# Edits to a minibinder against a Thermoproteaceae phosphatase

The target was a serine/threonine protein phosphatase from Thermoproteaceae.

Target sequence: MAHERGRCSGQSLLQRLSPIQADVTVKLTQRLVAVDLKELFREAAAKFAEGGLVLDIREKELVIVGDLHGDRDTLDIILEKWGNKKLLFLGDYVDRGRHGLEVLKTVVGLYLEGRAYVLRGNHESPLMNEDGGFIDELCLLKRLPNCAELYGEIEKMFARMPLAAKINDVLLAVHGGVPLKEPSMEPAALEELKAVRGDLTLPEDPLAFQALWNDPCDCESYMPSPRGPGIWLYGRRPTAEFLKREGLKGIVRGHLYVEQGFVRHNSVVYTIFSSKAGPYRAVRPKIGIYSGDILAIKDVYTDDTLAEIKI

Starting binder: MSLSEENQDKVREELRRIKKNNKNLTPKQMKRAVLRAFYRVFDDPPVPADDEEYEEFLEFQEQLFEEFG

This is the structural model for those sequences.
Amino acid sequence: MAHERGRCSGQSLLQRLSPIQADVTVKLTQRLVAVDLKELFREAAAKFAEGGLVLDIREKELVIVGDLHGDRDTLDIILEKWGNKKLLFLGDYVDRGRHGLEVLKTVVGLYLEGRAYVLRGNHESPLMNEDGGFIDELCLLKRLPNCAELYGEIEKMFARMPLAAKINDVLLAVHGGVPLKEPSMEPAALEELKAVRGDLTLPEDPLAFQALWNDPCDCESYMPSPRGPGIWLYGRRPTAEFLKREGLKGIVRGHLYVEQGFVRHNSVVYTIFSSKAGPYRAVRPKIGIYSGDILAIKDVYTDDTLAEIKI
Amino acid sequence: MSLSEENQDKVREELRRIKKNNKNLTPKQMKRAVLRAFYRVFDDPPVPADDEEYEEFLEFQEQLFEEFG
């Protein structure tokens, strides 16, 4: 774990160098790290493109992680405690907190090593990154050389990330929720989400957009979302129709700031929030451990089990 | 965050800036422009305090779309 892939290990090289040679070596190492990041994100973008927009996950045990928003400290603790298990990240790796690049690099690295599944959140988008803090993190806080070029590669990767996953034919995993098709307002089928072909940058496609942005409501049908136009609150009926049609029993998602780090909606929709960075200082971050028929909600910092939900 | 007159004015100013640079926005592009303007002015998603404030947010969204769409 202490060694980065493709890098020379060890302070022994730096120990043999004069002060001037050590400074040049550090600057060259920083340049090589920047090149490695672009290549890392290009590789990830290609692999995401091959996997499609809706994953079919088969795992005996899965650690489900909600929004991180640049919370490197919480991510480090999650990986220390549960990182030897297969992970599923629900999106929102960047913006708000100050360590979005570090979180993104770690999550993408785990994905490329086959240790994690990675979904897109609404913050994996230039729509949010211009004002959400991530571009400023790269260009103003970290002052990375050619930060615009690096962000361009990250943006392309974001557009290729999967929007949703089926877990063991039991649960839907998605950042936001069930898309509703205008004008009928019927829930979209997963097959329709798989078939999205439009521009995915923001994303412009209304089903892809809603998958990242929708929230559940304590309502029967649906309501316009206060988040903004084109976003919906999906109620009990469209949730039940979706689950019945797809042969699923529930939905695990992120997207909603919740002080307890977990909330259950309409008996079958589960929100997990895994960040206390930036504006989320009051949050007690949670993760889910899904094994067999049980979704266990664990406190990241205390290890307490908040809930054990029989799916 | 509340839907104050000052915040409404800031959202409209941002939309005027966007429209000045692109007069032929599609309905999808207009929805994205409104959302971008919202998040430039408001932090995390607006959390209306009650049903009246919820309706005010929806009415404001509709007004923006009518004014700038």

All structures, and every gain, loss or tie described here, were computed rather than measured.

## Design 1

Three binder edits, K to R at position 28, K to F at 31 and Q to M at 61, ranked far worse than the start. Originally, K31 and Q61 lay against target loop residues P229 and G228, respectively, while K28 grazed the target's E204 and P206. The variant could not be placed reliably, leaving the cause unresolved.

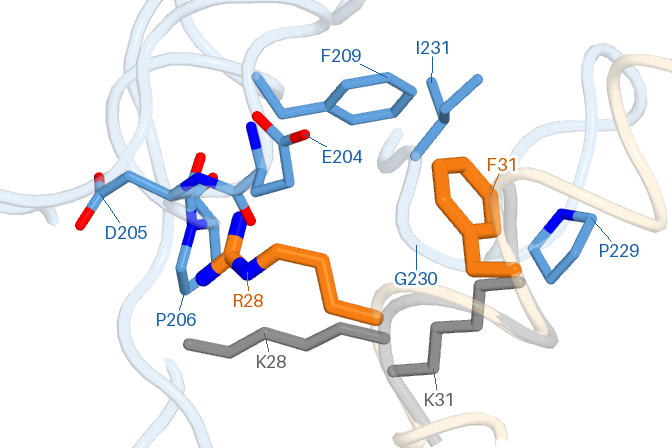
K to F at 31 and K to R at 28, overlaid on the earlier pose near target P229 and E204, with old side chains gray, new ones orange and target residues blue. Throughout, dashed lines are the polar contacts of just the one model drawn; some don't hold up in repeat predictions, and the text doesn't count them.

## Design 2

With P to E at position 45 and P to F at 48, the design underperformed the start in silico. These loop prolines had rested on target R227 and P226. No dependable pose emerged; their rigidity may have helped shape the binder's loop.

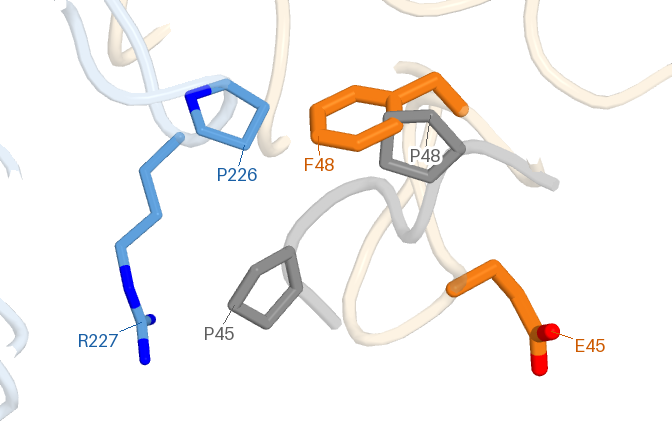
P to E at 45 and P to F at 48, overlaid on the earlier pose beside target P226 and R227.

## Design 3

Editing L to E at position 35, R to E at 36 and R to Q at 40 weakened the modelled interaction. In the starting binder's second helix, L35 met target L127, F209 and W213, while R36 and R40 formed salt bridges with target E130 and D131. The new pose was uncertain, but carboxylates would plausibly suit neither the hydrophobic patch nor its acidic rim.

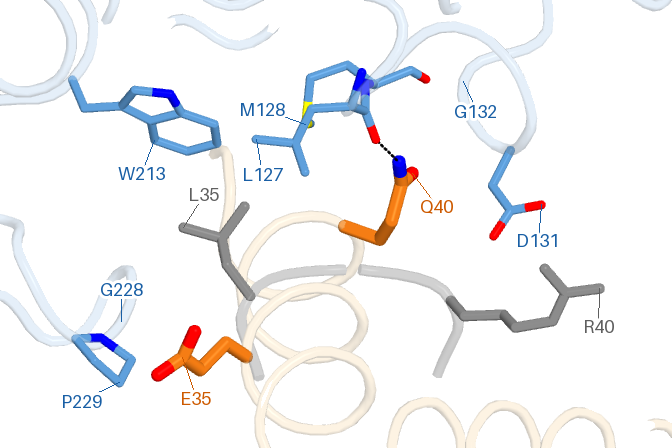
L to E at 35 and R to Q at 40, near target L127, W213 and D131.

## Design 4

K to Q at position 31 and R to H at 40 ranked far better than the start, and both were carried forward. Q31 stayed against target P229, while H40 replaced the salt bridge to target D131 with a hydrogen bond. Binder L35 shifted from target W213 to G228 and P229, and binder Y39 gained a hydrogen bond to the backbone of target R227. The helix may have seated more favorably, though neither edit was tested alone.

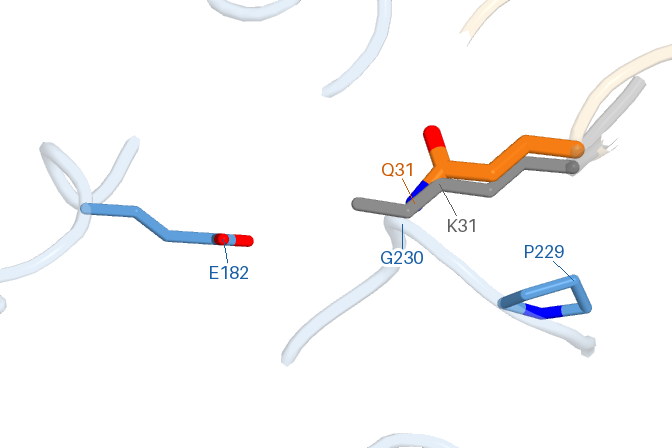
K to Q at 31, beside target P229 and G230.

## Design 5

The combination of V to A at position 34, R to L at 36 and L to V at 58 was far inferior by the score to the best design so far. V34 and L58 had touched target P229 and P224, and R36 had hydrogen-bonded to the backbone of target P126. Shorter, nonpolar replacements could have sacrificed both packing and that bond, but there was no trustworthy pose to inspect.

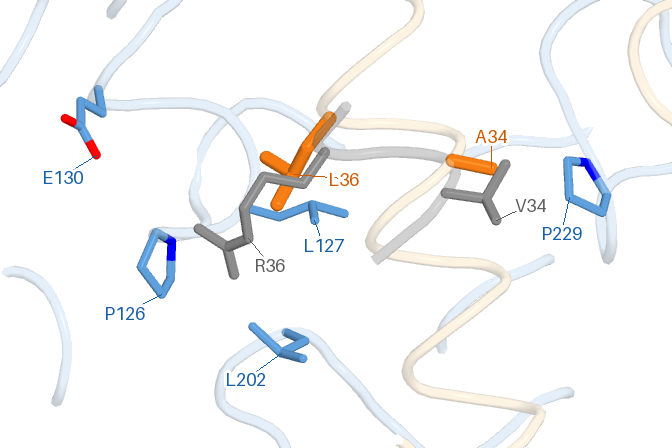
R to L at 36 and V to A at 34, near target P126, L127 and P229.

## Design 6

H to F at position 40, L to M at 58 and F to P at 65 gave what was expected to be a weaker binder than design 4. F40 still touched target D131 but could not hydrogen-bond to it, M58 remained on target P224, and position 65 lost contact with target P229. The missing bond, or proline's disruption of the third helix, may have contributed.

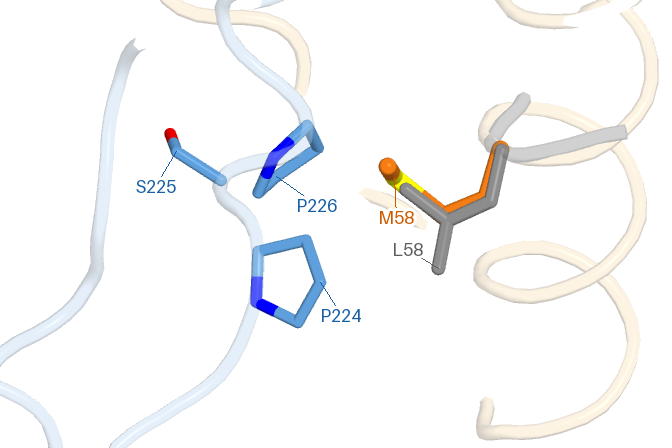
L to M at 58, beside target P224, S225 and P226.

## Design 7

After D to E at position 44 and P to Y at 46, the design ranked about level with design 4, and neither edit was kept. E44 lost the salt bridge to target R96, and Y46 only brushed target P226, whereas P46 had leaned on target R227. New contacts, including binder F38 with target G228 and binder F57 with target P226, possibly compensated.

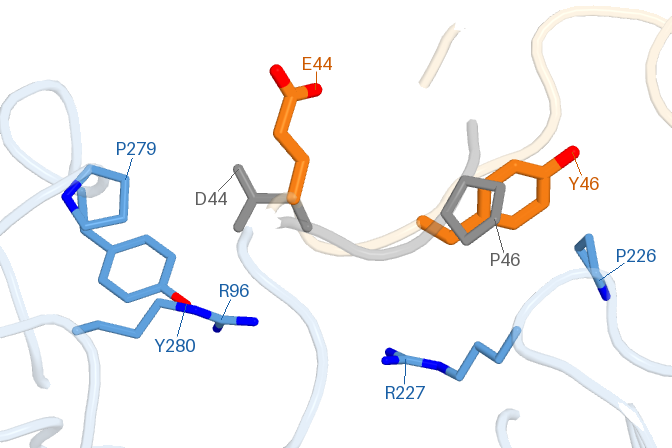
D to E at 44 and P to Y at 46, near target R96, P226 and R227.

## Design 8

A single edit, L to E at position 58, underperformed design 4 in silico. Leucine in the third helix had sat against target P224, which glutamate scarcely reached, and binder Q61 lost contact with target P229. The nonpolar proline ring probably favored a hydrophobic partner over a charged one.

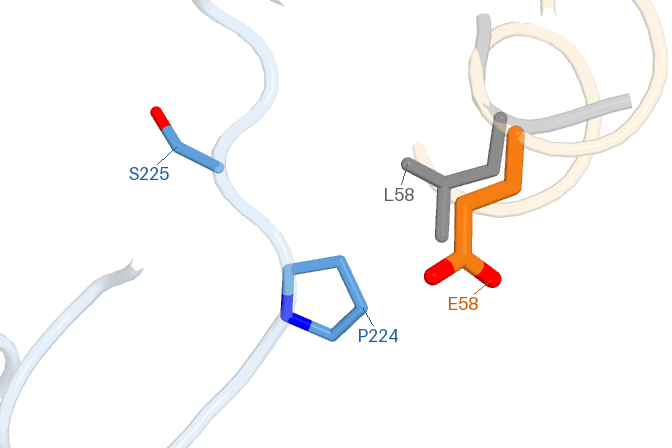
L to E at 58, beside target P224 and S225.

## Design 9

The edits Q to K at position 31, R to D at 32 and Q to T at 61 ranked worse than design 4. R32 had stretched across target L127, L202 and F209 and hydrogen-bonded to the backbone of target P203 and E204; D32 retained only L202. K31 and T61 still touched target P229, although T61 lost G228. Aspartate, short and unable to donate those bonds, was a plausible cause, but it was not isolated.

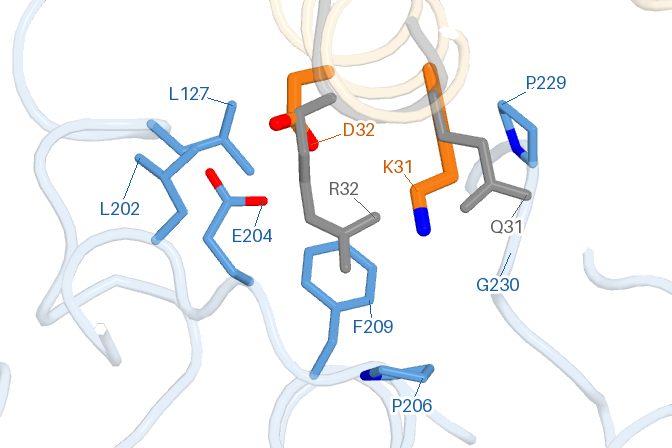
R to D at 32 and Q to K at 31, near target L202, E204, F209 and P229.

## Design 10

D to W at position 43, P to R at 46 and L to M at 58 left the modelled interaction essentially unchanged, so design 4 stood. W43 lay against target R96 and P279, replacing a backbone hydrogen bond to R96. R46 only skimmed target R227, where proline had rested, while M58 reached both P224 and P226 on the target. Gains and losses may have cancelled.

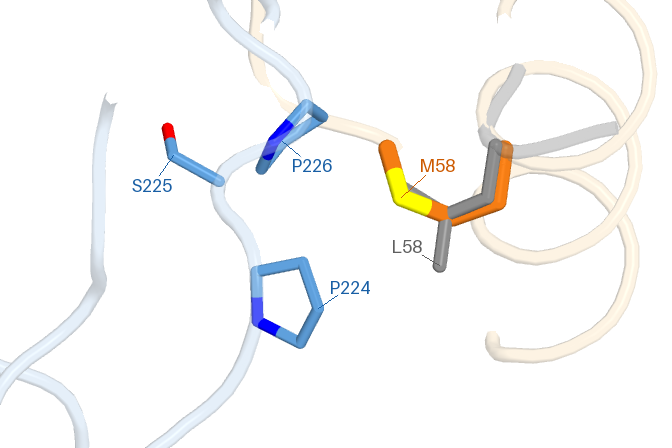
L to M at 58, alongside target P224 and P226.

## Design 11

With L to F at position 35, F to L at 38 and D to E at 43, the design was far inferior to design 4 by the score. F35 kept leucine's contacts and added target L127 and W213. Position 38 stayed peripheral, and E43 preserved the backbone hydrogen bond to target R96. The contacts did not explain the drop, though a bulky ring at 35 might have hindered the helix's seating.

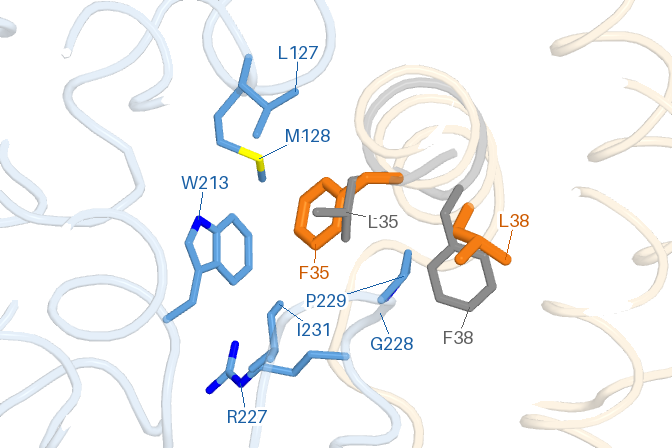
L to F at 35 and F to L at 38, near target L127, W213, G228 and P229.

## Design 12

K to V at position 28 outperformed design 4 in silico and was carried forward. Lysine had touched target P206, whereas valine lay against target E204. Binder L35 moved from target G228 and P229 to W213, binder F38 and F57 gained contacts, and binder Y39 lost its bond to target R227. Similar shifts had accompanied the tie in design 7, so valine's local fit seemed the likelier explanation.

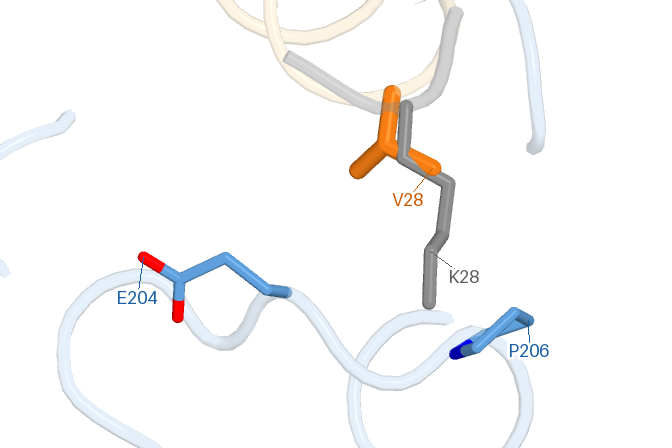
K to V at 28, beside target E204 and P206.

## Design 13

Editing R to A at position 32 and A to P at 49 made the modelled interaction weaker than in design 12. Alanine lost the hydrogen bonds to the backbone of target P203 and E204 and hardly reached target L127 and L202. P49 added a contact with target P226, apparently too little to offset the missing arginine.

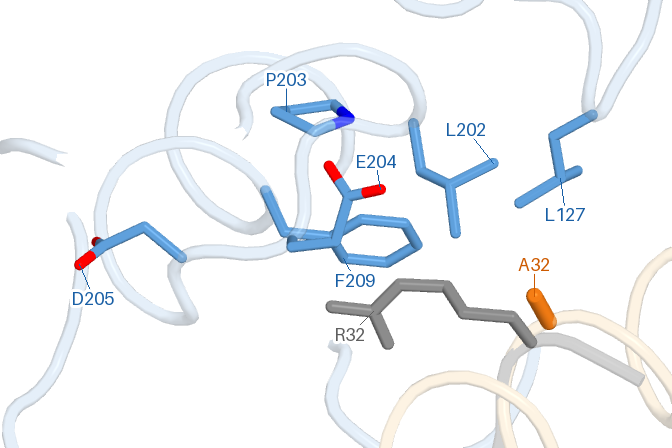
R to A at 32, among target L127, L202, P203, E204 and F209.

## Design 14

Q to E at position 61 and F to M at 65 ranked about the same as design 12 and were not retained. E61 kept glutamine's contact with target G228 and added P229, while position 65 lost its steady contact with that proline. One contact may have substituted for the other.

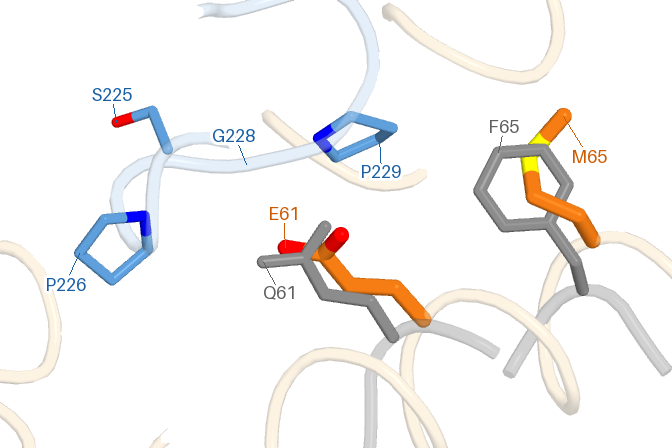
Q to E at 61 and F to M at 65, near target G228 and P229.

## Design 15

Together, I to V at position 18, L to A at 35 and F to M at 65 were superior to design 12 by the score, and all were kept. Position 18 had no lasting target contact before or after, and M65 touched target P229 as phenylalanine had. A35 retained target W213 but gave up L127, F209 and I231.

Binder Q29 and Y39 gained hydrogen bonds to target E204 and R96, and binder R36 gained a salt bridge to target D131, although H40 lost its hydrogen bond there. A smaller residue at 35 may have let the helix settle differently, but no edit could be credited alone.

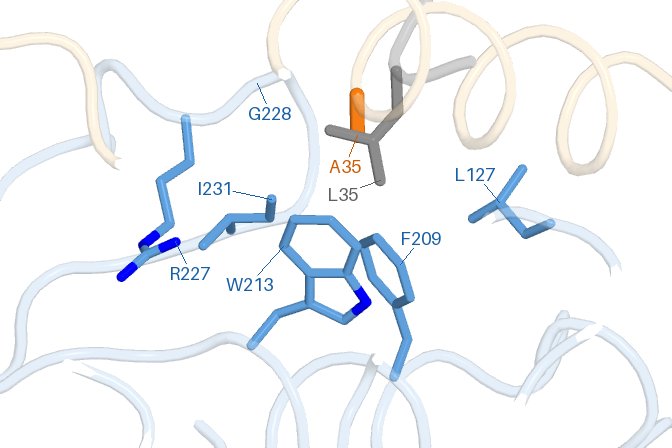
L to A at 35, near target L127, F209, W213 and I231.

## What the predictions favored

Design 15 was the best overall and ranked far better than the start. It carried V18, V28, Q31, A35, H40 and M65.

Final binder: MSLSEENQDKVREELRRVKKNNKNLTPVQMQRAVARAFYHVFDDPPVPADDEEYEEFLEFQEQLMEEFG

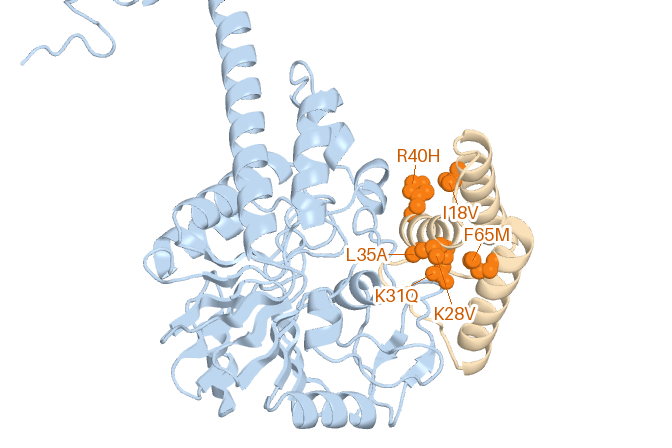
The final complex, with the target pale blue, the binder pale orange and side chains differing from the start as orange spheres.

The binder's second helix carried much of the modelled interface. The predictions favored valine at 28 against target E204, arginine at 32 to reach the backbone of target P203 and E204, and arginine at 36 beside target E130 and D131. Glutamine at 31 and histidine at 40 were favored as a pair. Alanine or leucine at 35 suited the patch around target W213. Binder Y39 and Y54 contributed packing and hydrogen bonds but were never varied.

Along the target's proline-rich loop, from P224 to P229, the predictions favored mostly nonpolar binder partners: valine at 34, prolines at 45 and 48, leucine or perhaps methionine at 58, and phenylalanine or methionine at 65. Binder positions 43, 44 and 46 appeared more tolerant.

The clearest thing to avoid was glutamate at 58. On the less direct evidence of combined edits, the predictions also disfavored removing R32, R36 or the prolines at 45 and 48, placing glutamate or phenylalanine at 35, and introducing proline at 65.